# Nanobody design against a Bacteroides RloB domain-containing protein

A binder at this site has to satisfy charges of both signs. The surface, on an RloB domain-containing protein from Bacteroides, is a patchwork of helices and loops where lysines and arginines mingle with acidic, polar and hydrophobic side chains. Covering it displaces water, so buried charges and hydrogen-bonding groups need new partners.

Target sequence: MNILIDEKEAIFIKKKIDSARETYKPESIKLLFIAEAPPEEVKRFFYYEEVKDNDWLYLAIVKALCENESYNIAKIRANKKKILQKLQQDGIYLMDLCPIPLRWGIIAELHKDNFMQRLENEKAIDKSITNIILIKTNVYDCLYRELKDKQYMVQDKRIPFPSSGQQKRFADMMKKALKAIEYIPNKGVKEIKELVY

Starting nanobody (VHH): EVQLQESGGGLVQAGGSLRLSCAASGRTFLINDMGWFRQAPGKEREFVAEISMLLGSAYYADSVKGRFTISRDNAKNTVYLQMNSLKPEDTAVYYCAAEEYGLQDLTYWGQGTQVTVSS

This is the structural model for those sequences.
């Protein structure tokens, strides 16, 4: 299976994704989620402020961080820009194993060395502070052992992507991961809880 | 897309064994993980076991560790769940699941097969 990438389009898309992610990057990362890749439909990207259908990852992460709370999904979607700013305030960030959207047959795991270089060059990460949670089972299988061997604080919870039929398992495993790091919501997440009631 | 077909369910006495099978067909190159979930009457569907298609490593829910074994046969695009030392609490409809990597992040589900463990 071959990937047909217009080189010029790929550079443009990557630049947009990188710019959006950088807008919400904390000065110090306390909690880092690592996902597989930006979605093929880039309008659904976690860090794009516009909300589209099938924004499962954004919703699932916000729901997980608002533990033991009733929450209004419509408000979570309506307040996305504010919510991203409050995640940034609390040092919560997301990176992708593959830096560009995948096509059919792309193996994100081929980007492992590039990802490790991006991670190790990220000055906002401090191995003594930053807790890492891996999202999607192939991301866990690809990265867990190397991250552990290099002394990153990575959680051993193998968490599926929160697709249809997997949302409860995602929530349960994320709750266990957050409990294992003794996560306590800071001011940003506490304000998110107030926004989405 | 991907179709999953379970077989091997049935009635068994407590302490007995059953072997479930799940055959995948269609665009099976999209599959990242395969596994099993179960749903007892009046309860939510719960994770049982899964196997990584890349590494072949297996993962289990605490309630079945040591009693259940998941395995795969890549030539047949099939995964198996060997269930030993069955308990009445294992009674449920067992669903095969396959997790897609990459494009749409979908999970595909089988139709389910009934497992009934009598005392």
């Amino acid at each position: 299976m071959n990937i047909l990438i217009d080189e010029k389009e790929a550079i443009f898309i990557k630049k947009k994704i990188d710019s959006a992610r950088e807008t919400y990057k904390p000065e110090s990362i306390k909690l880092l989620f690592i996902a597989e890749a930006p979605p093929e439909e880039v309008k659904r990207f976690f860090y794009y402020e516009e909300v589209k259908d099938n924004d499962w990852l954004y919703l699932a992460i916000v729901k997980a961080l608002c533990e033991n709370e009733s929450y209004n999904i419509a408000k979570i979607r309506a307040n996305k820009k504010k919510i991203l700013q409050k995640l940034q305030q609390d040092g919560i960030y997301l990176m992708d194993l593959c830096p560009i959207p995948l096509r059919w047959g792309i193996i994100a795991e081929l980007h492992k060395d590039n990802f490790m270089q991006r991670l190790e060059n990220e000055k906002a990460i401090d191995k003594s502070i930053t807790n890492i949670i891996l999202i999607k089972t192939n991301v866990y299988d690809c990265l867990y052992r190397e991250l552990k061997d290099k002394q990153y604080m990575v959680q051993d919870k193998r968490i599926p992507f929160p697709s249809s039929g997997q949302q409860k398992r995602f929530a349960d495993m994320m709750k266990k991961a957050l409990k294992a790091i003794e996560y306590i919501p800071n001011k940003g997440v506490k304000e998110i809880k107030e926004l989405v009631y | 897309e991907v179709q999953l077909q379970e077989s091997g369910g049935g009635l068994v006495q407590a302490g007995g064994s059953l072997r479930l099978s799940c055959a995948a067909s269609g665009r099976t190159f999209l599959i990242n993980d395969m596994g099993w979930f179960r749903q007892a009457p009046g309860k939510e569907r719960e994770f049982v076991a899964e196997i990584s298609m890349l590494l072949g490593s297996a993962y289990y829910a605490d309630s079945v560790k040591g009693r259940f074994t998941i395995s795969r046969d890549n030539a047949k695009n099939t995964v198996y769940l060997q269930m030993n030392s069955l308990k009445p609490e294992d009674t449920a409809v067992y669903y095969c699941a396959a997790e897609e990597y990459g494009l749409q992040d979908l999970t595909y589900w089988g139709q389910g097969t009934q497992v009934t463990v009598s005392s």

Nothing here has been tested at the bench: all structures and binding outcomes are model predictions. Residues are numbered sequentially along each chain, without an antibody numbering scheme.

In the starting model, binder D33 (CDR1) forms a salt bridge with target R158, and binder E50 (CDR2) with target R158 and R169. CDR3 reaches target K136, T137 and the loop around S163, while framework side chains rest against target G165, K168 and R169. Each trial makes one or more swaps in the running best, initially this starting design.

## Trial 1: Y59P

Against the target, the Y59P form is predicted to perform far worse than the running best. Binder Y59, in CDR2, lies against target R158, and with proline the model cannot place the nanobody reliably. Losing the aromatic ring may be responsible, though proline could also distort the backbone.

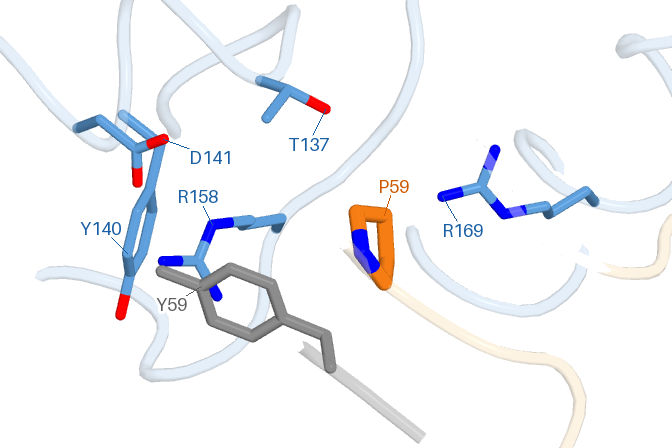
Y59P near target Y140, D141, R158 and R169, with the old side chain in gray, the new one in orange and target residues in blue. These views use one predicted model apiece and draw its polar contacts as dashes; the text counts only contacts that most of the models share.

## Trial 2: D33A+L106I

D33A+L106I appears, in the model, to impair binding severely. Binder D33 sits near the like-charged target D141, but it also hydrogen-bonds to target T137 and pairs with R158, which alanine cannot do. Binder L106, in CDR3, only grazes the target. No dependable complex emerges; the lost carboxylate is the likelier cause, though it is not isolated here.

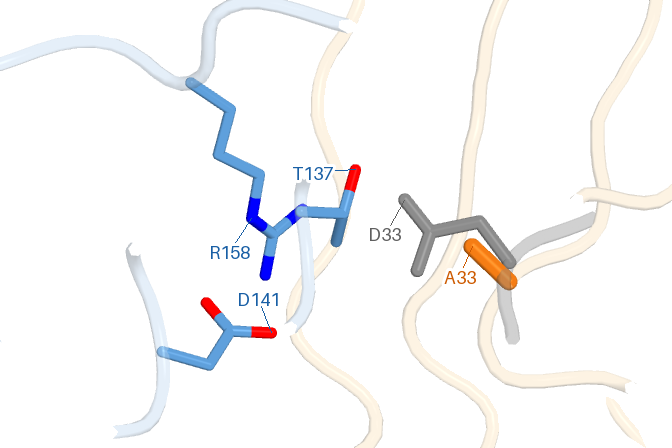
D33A with target T137, D141 and R158.

## Trial 3: S52Y+L54T

Note on S52Y+L54T: predicted binding goes down. In CDR2, S52 is just within reach of target D141 and R158, and L54 has no lasting contact. Tyrosine may be too bulky for the serine's place, but the variant's position is too uncertain to confirm this.

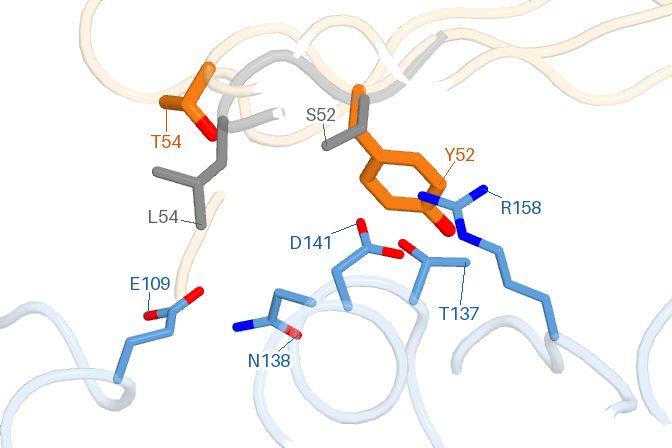
S52Y+L54T laid onto the earlier design's pose, with target E109, N138, D141 and R158.

## Trial 4: E100D+T107H

Expected affinity after E100D+T107H: greatly reduced. In CDR3, E100 hydrogen-bonds to target K136 through its backbone, while T107 hydrogen-bonds to target S163 and touches Q166. The variant has no reliable placement. Aspartate could in principle keep the backbone bond, so suspicion leans toward the larger histidine.

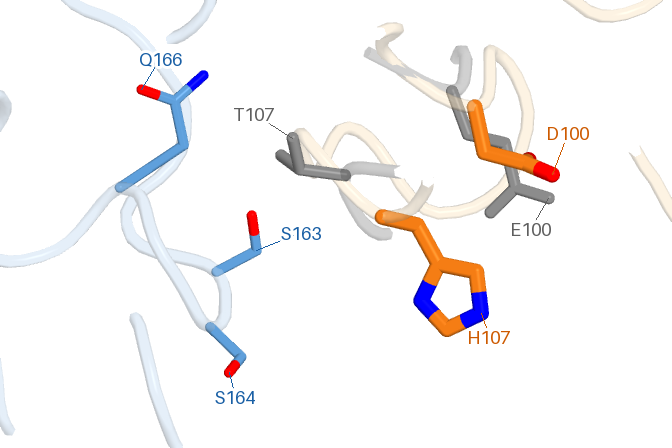
E100D+T107H laid onto the earlier design's pose, with target S163, S164 and Q166.

## Trial 5: N32Q+D33N+Y101H+L106M

The N32Q+D33N+Y101H+L106M form is predicted to fare much worse than the running best. Binder N32 and D33 both hydrogen-bond to target T137, whereas Y101 and L106 make only glancing contacts. Asparagine keeps the shape of D33 without the charge that pairs with target R158. That may matter, but with several swaps and no trustworthy complex, the cause stays open.

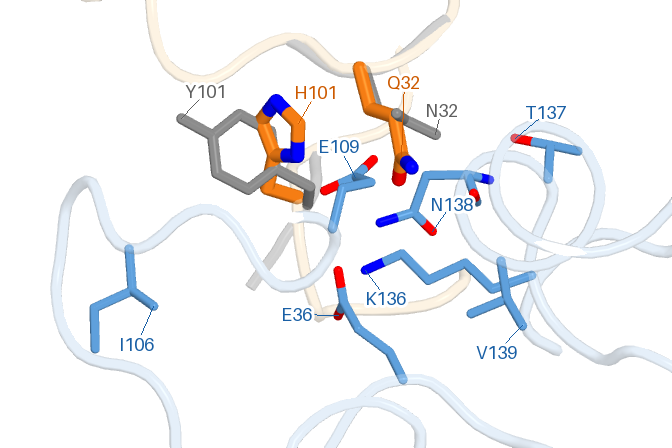
N32Q and Y101H laid onto the earlier design's pose, with target E109, K136, T137 and N138.

## Trial 6: N32V+Y59F+E100Q+L103S

N32V+Y59F+E100Q+L103S appears to improve modelled binding, and it becomes the running best. In CDR3, L103 only brushed target E40, whereas serine hydrogen-bonds to the backbone of target P38 and nestles against P39. Binder V32 still touches target N138, F59 still covers R158, and Q100 retains the backbone bond to K136.

Binder positions 32 and 33 both lose their hydrogen bonds to target T137. Meanwhile, binder Y101 gains one to target E109, and binder D105 meets target W56 and escapes the like charge of E36. A better-seated CDR3 is a plausible explanation, although no single swap can take the credit.

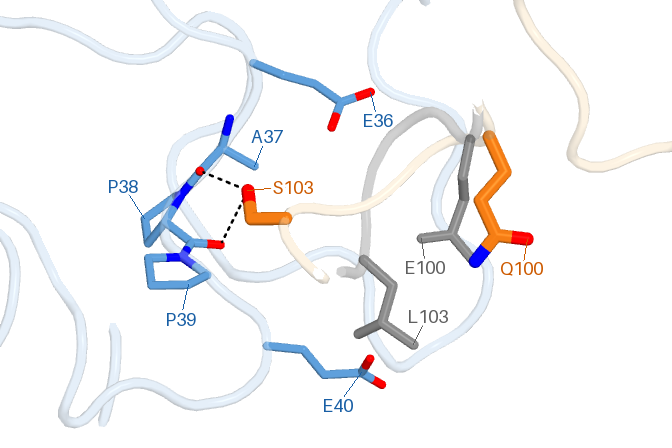
L103S and E100Q, with the old binder laid onto the new pose, beside target E36, P38, P39 and E40.

## Trial 7: D33V

Note on D33V: computed binding goes down sharply. Valine removes both the salt bridge to target R158 and the repulsion from target D141, and the model no longer finds a convincing complex. This lone swap suggests that the bridge is worth more than the repulsion costs, consistent with the alanine and asparagine variants.

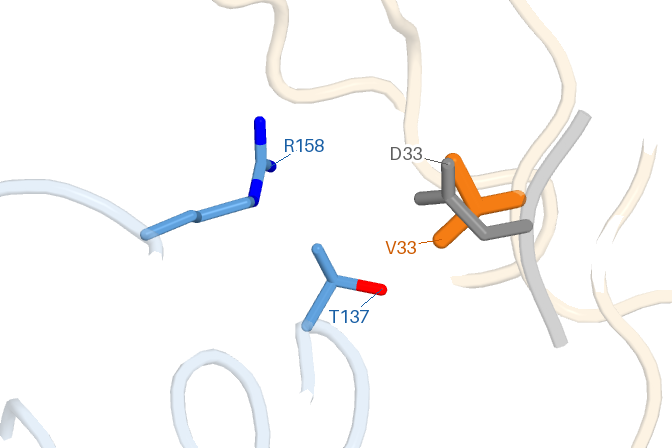
D33V with target T137 and R158.

## Trial 8: L54F+L55F

Predicted affinity after L54F+L55F: reduced. Binder L54 now rests against target E109 and D141, but phenylalanine there merely skims E109. Binder F55 keeps the leucine's contact with target D141 and adds C142. The rigid rings may fit this part of the surface less well overall.

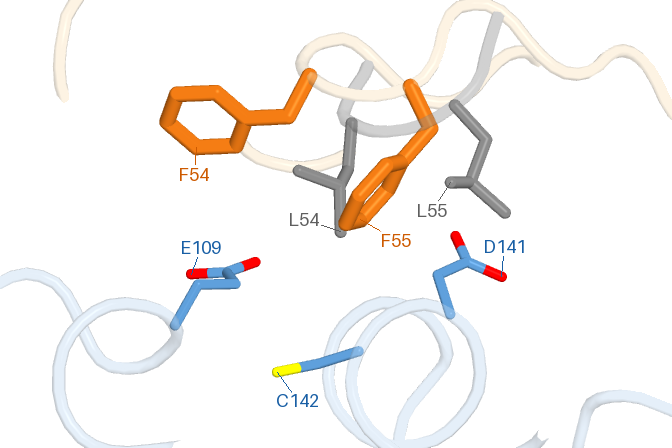
L54F+L55F with target E109, D141 and C142.

## Trial 9: E50N+L55V+F59G+D105E

Against the target, the E50N+L55V+F59G+D105E form is expected to perform far worse than the running best. Binder N50 loses the salt bridges to target R158 and R169, and G59 leaves R158 without its ring. Binder E105 gives up the aspartate's bridge to target R44 and loosens against W56 and F161, while V55 still touches target D141. Stripping partners from the arginines probably accounts for much of the loss.

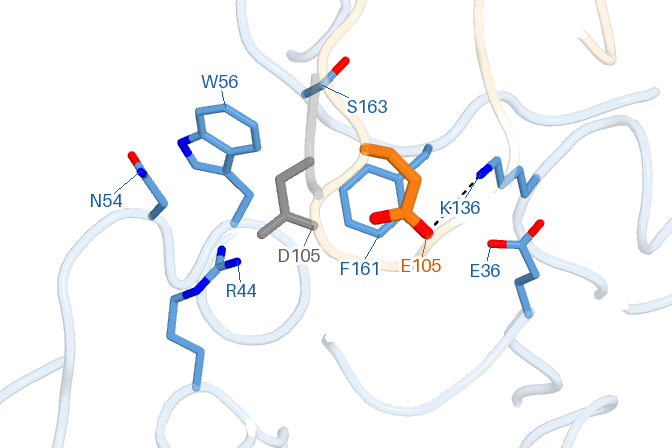
D105E with target R44, W56, F161 and S163.

## Trial 10: F59Y+Q100A

F59Y+Q100A is predicted to improve binding, and both swaps are carried forward. The restored Y59 lies against target R158 as phenylalanine did, and binder A100 keeps the backbone bond to target K136, which needs no long side chain. The unchanged contacts do not explain the gain or show which swap supplies it.

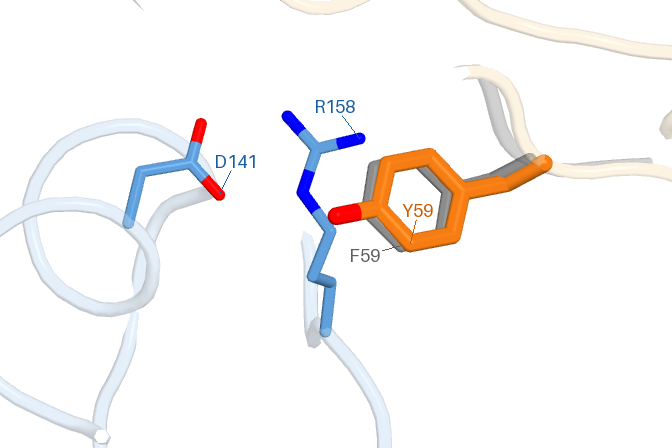
F59Y with target D141 and R158.

## Trial 11: Y59L+L106W

Note on Y59L+L106W: modelled binding falls steeply. Leucine replaces the flat ring against target R158, and tryptophan adds bulk where binder L106 hardly reaches target S163. Either could explain why the nanobody has no secure placement.

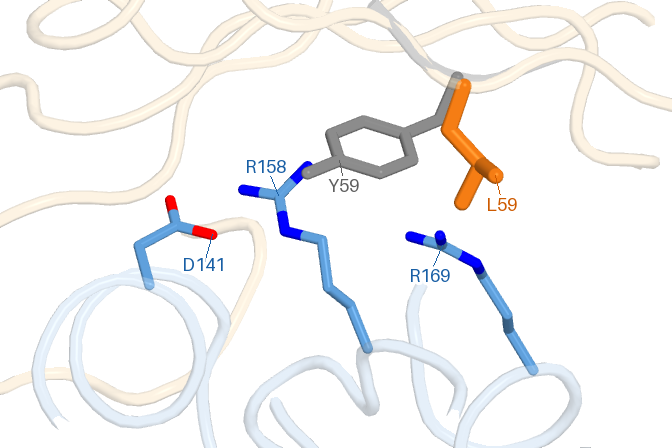
Y59L laid onto the earlier design's pose, with target D141, R158 and R169.

## Trial 12: S103I

Computed affinity after S103I: reduced. Binder S103 sits against target P39, whereas isoleucine holds no lasting contact. Nearby, binder G102 loses a backbone bond to target K136, and binder E99 and Y101 lose contact with target K136 and A108, respectively. A larger, branched side chain seems to unseat this stretch of CDR3.

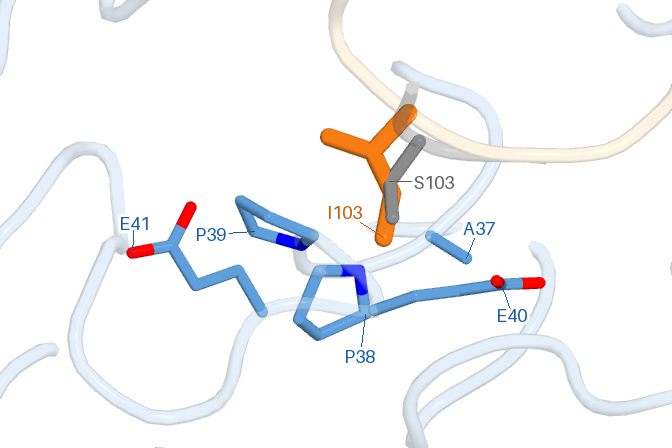
S103I with target P38, P39 and E40.

## Trial 13: Y59V+Y101F

The Y59V+Y101F form is predicted to do much worse than the running best. Valine removes the ring beside target R158. Binder Y101 lies against target L102, I107, A108 and E109, and phenylalanine lacks the hydroxyl for its hydrogen bond to E109. With no credible complex, these losses cannot be weighed separately.

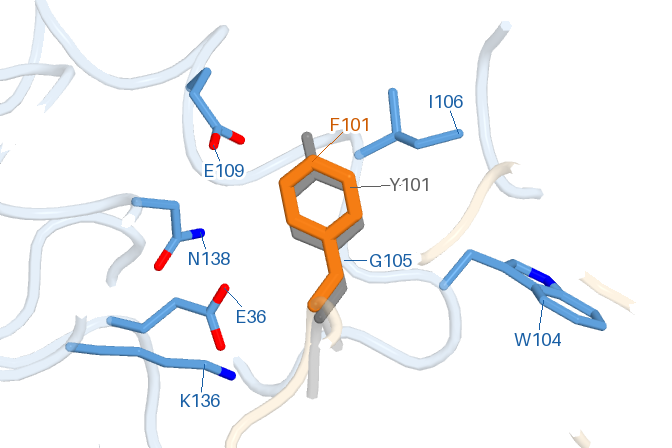
Y101F with target E36, E109, K136 and N138.

## Trial 14: Y59R+S103A+L106I+T107M

Y59R+S103A+L106I+T107M appears to impair predicted binding heavily. Arginine brings positive charge to where Y59 meets target R158. The other swaps remove hydroxyls beside target P39 and S163 and reshape the lightly engaged binder L106. The model cannot settle on an arrangement, and several swaps could be responsible.

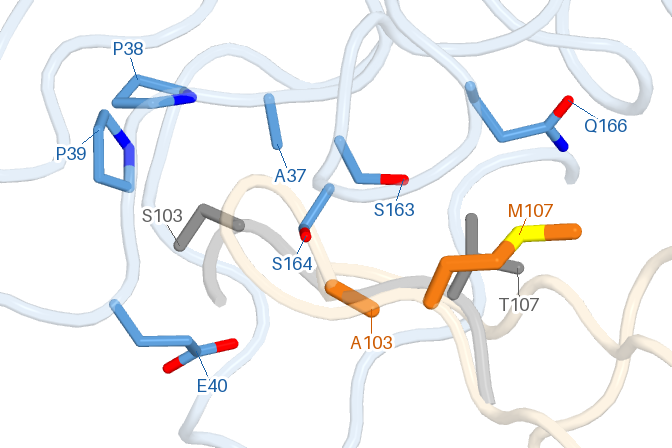
S103A and T107M laid onto the earlier design's pose, with target P39, E40, S163 and Q166.

## Trial 15: S52L+L55M

Note on S52L+L55M: expected binding drops a long way. In the running best, binder S52 hydrogen-bonds to target D141, and binder L55 leans on the same residue. The variant cannot be positioned with confidence. Leucine at 52 is larger and offers no hydroxyl, so, together with the earlier tyrosine variant, this hints at a need for something small and polar.

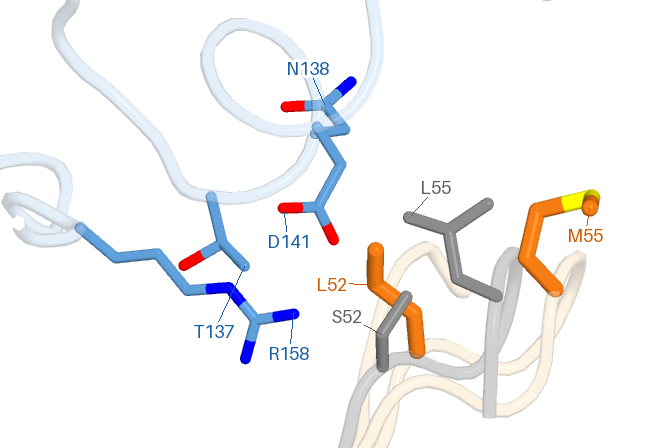
S52L+L55M with target T137, N138, D141 and R158.

## Trial 16: D105S

Predicted affinity after D105S: essentially unchanged, so the running best keeps its aspartate. By now binder D105 only rests against target W56, and serine makes no steady contact. That contact apparently contributes little.

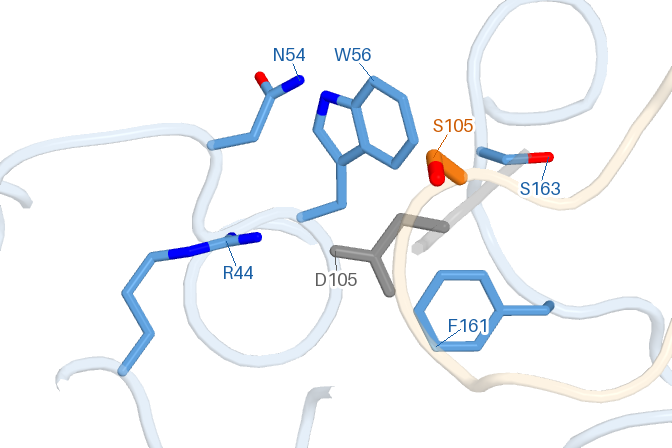
D105S with target R44, W56, F161 and S163.

## Trial 17: Y101R

Against the target, the Y101R form is predicted to outperform the running best, and it takes over. Arginine turns the tyrosine's hydrogen bond to target E109 into a salt bridge and stays against I107, though contact with L102 and A108 is lost. Binder L54 and E99 gain contact with target N138 and T137, respectively, and binder D33 no longer crowds the like-charged target D141. The gain belongs to this swap alone, most plausibly through the new charge pair.

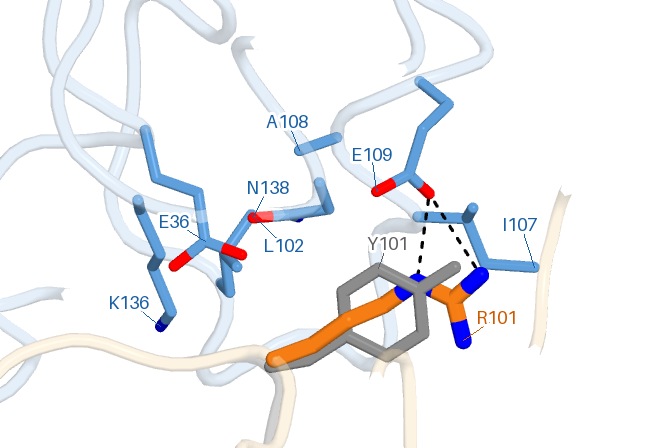
Y101R with target L102, I107, A108 and E109.

## Trial 18: L54Q+Y59R+L106G+T107S

L54Q+Y59R+L106G+T107S appears, by prediction, to weaken binding greatly. Binder R59 still touches target R158 but sets like charges together, and Q54 retreats from target N138 and only grazes E109. Binder S107 keeps the hydrogen bond to target S163 but loses Q166, while position 106 stays marginal. Binder S103 also lets go of target P39 and the E40 backbone. Repulsion and thinner packing may both contribute.

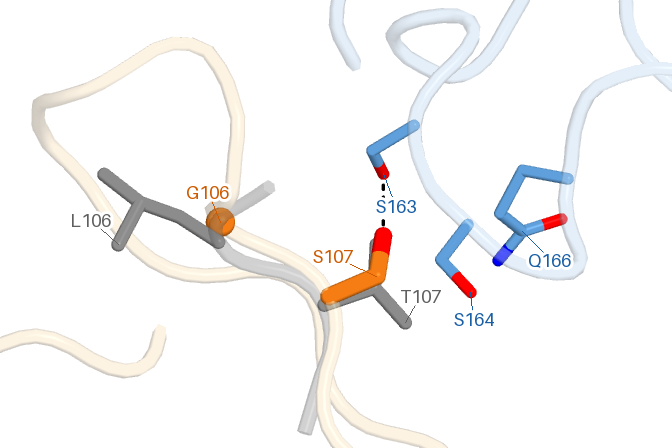
L106G and T107S with target S163, S164 and Q166.

## The resulting design

The best design overall comes from trial 17 and differs from the start by N32V+E100A+Y101R+L103S. Its interface is modelled with confidence, and its predicted binding is far better than that of the starting nanobody.

Final sequence: EVQLQESGGGLVQAGGSLRLSCAASGRTFLIVDMGWFRQAPGKEREFVAEISMLLGSAYYADSVKGRFTISRDNAKNTVYLQMNSLKPEDTAVYYCAAEARGSQDLTYWGQGTQVTVSS

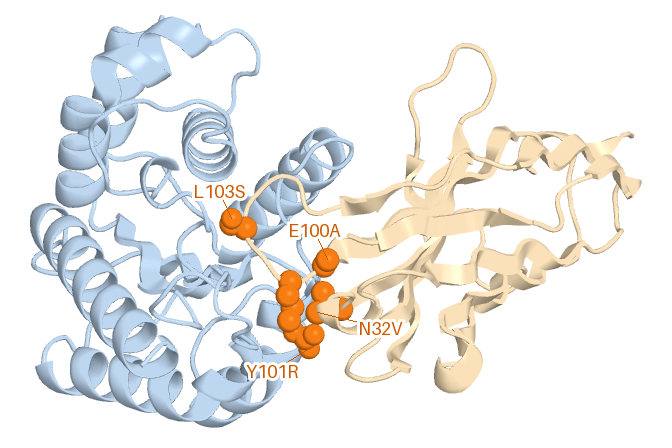
The whole final complex, with the target in pale blue, the binder in pale orange and side chains that differ from the start as orange spheres.

## What this target wants

The predictions favor acids and an aromatic ring around target R158. Binder D33 pairs with it, E50 bridges it and R169, and Y59 lies against it. Every variant lacking one of these acids, or an aromatic residue at 59, fares much worse, although only D33V and Y59P were tried alone. Close by, the models favor a small hydrogen-bonding residue at binder 52 for target D141, and leucines at 54 and 55, on evidence from combined swaps.

In CDR3, the clearest preferences are arginine at 101, facing target E109, and serine rather than a bulky hydrophobic residue at 103, beside target P39 and E40. Binder 100 and 102 bond through their backbones, with alanine sufficient at 100, and 105 tolerates serine. Binder E99 and T107 hydrogen-bond to target T137 and S163, and framework F37, E44, F47 and W109 cover the stretch from target S164 to R169, though none of these was varied alone.

The predictions argue against neutralizing the acids that face the target's arginines, placing positive charge beside target R158, or adding bulk at binder 52 and 103.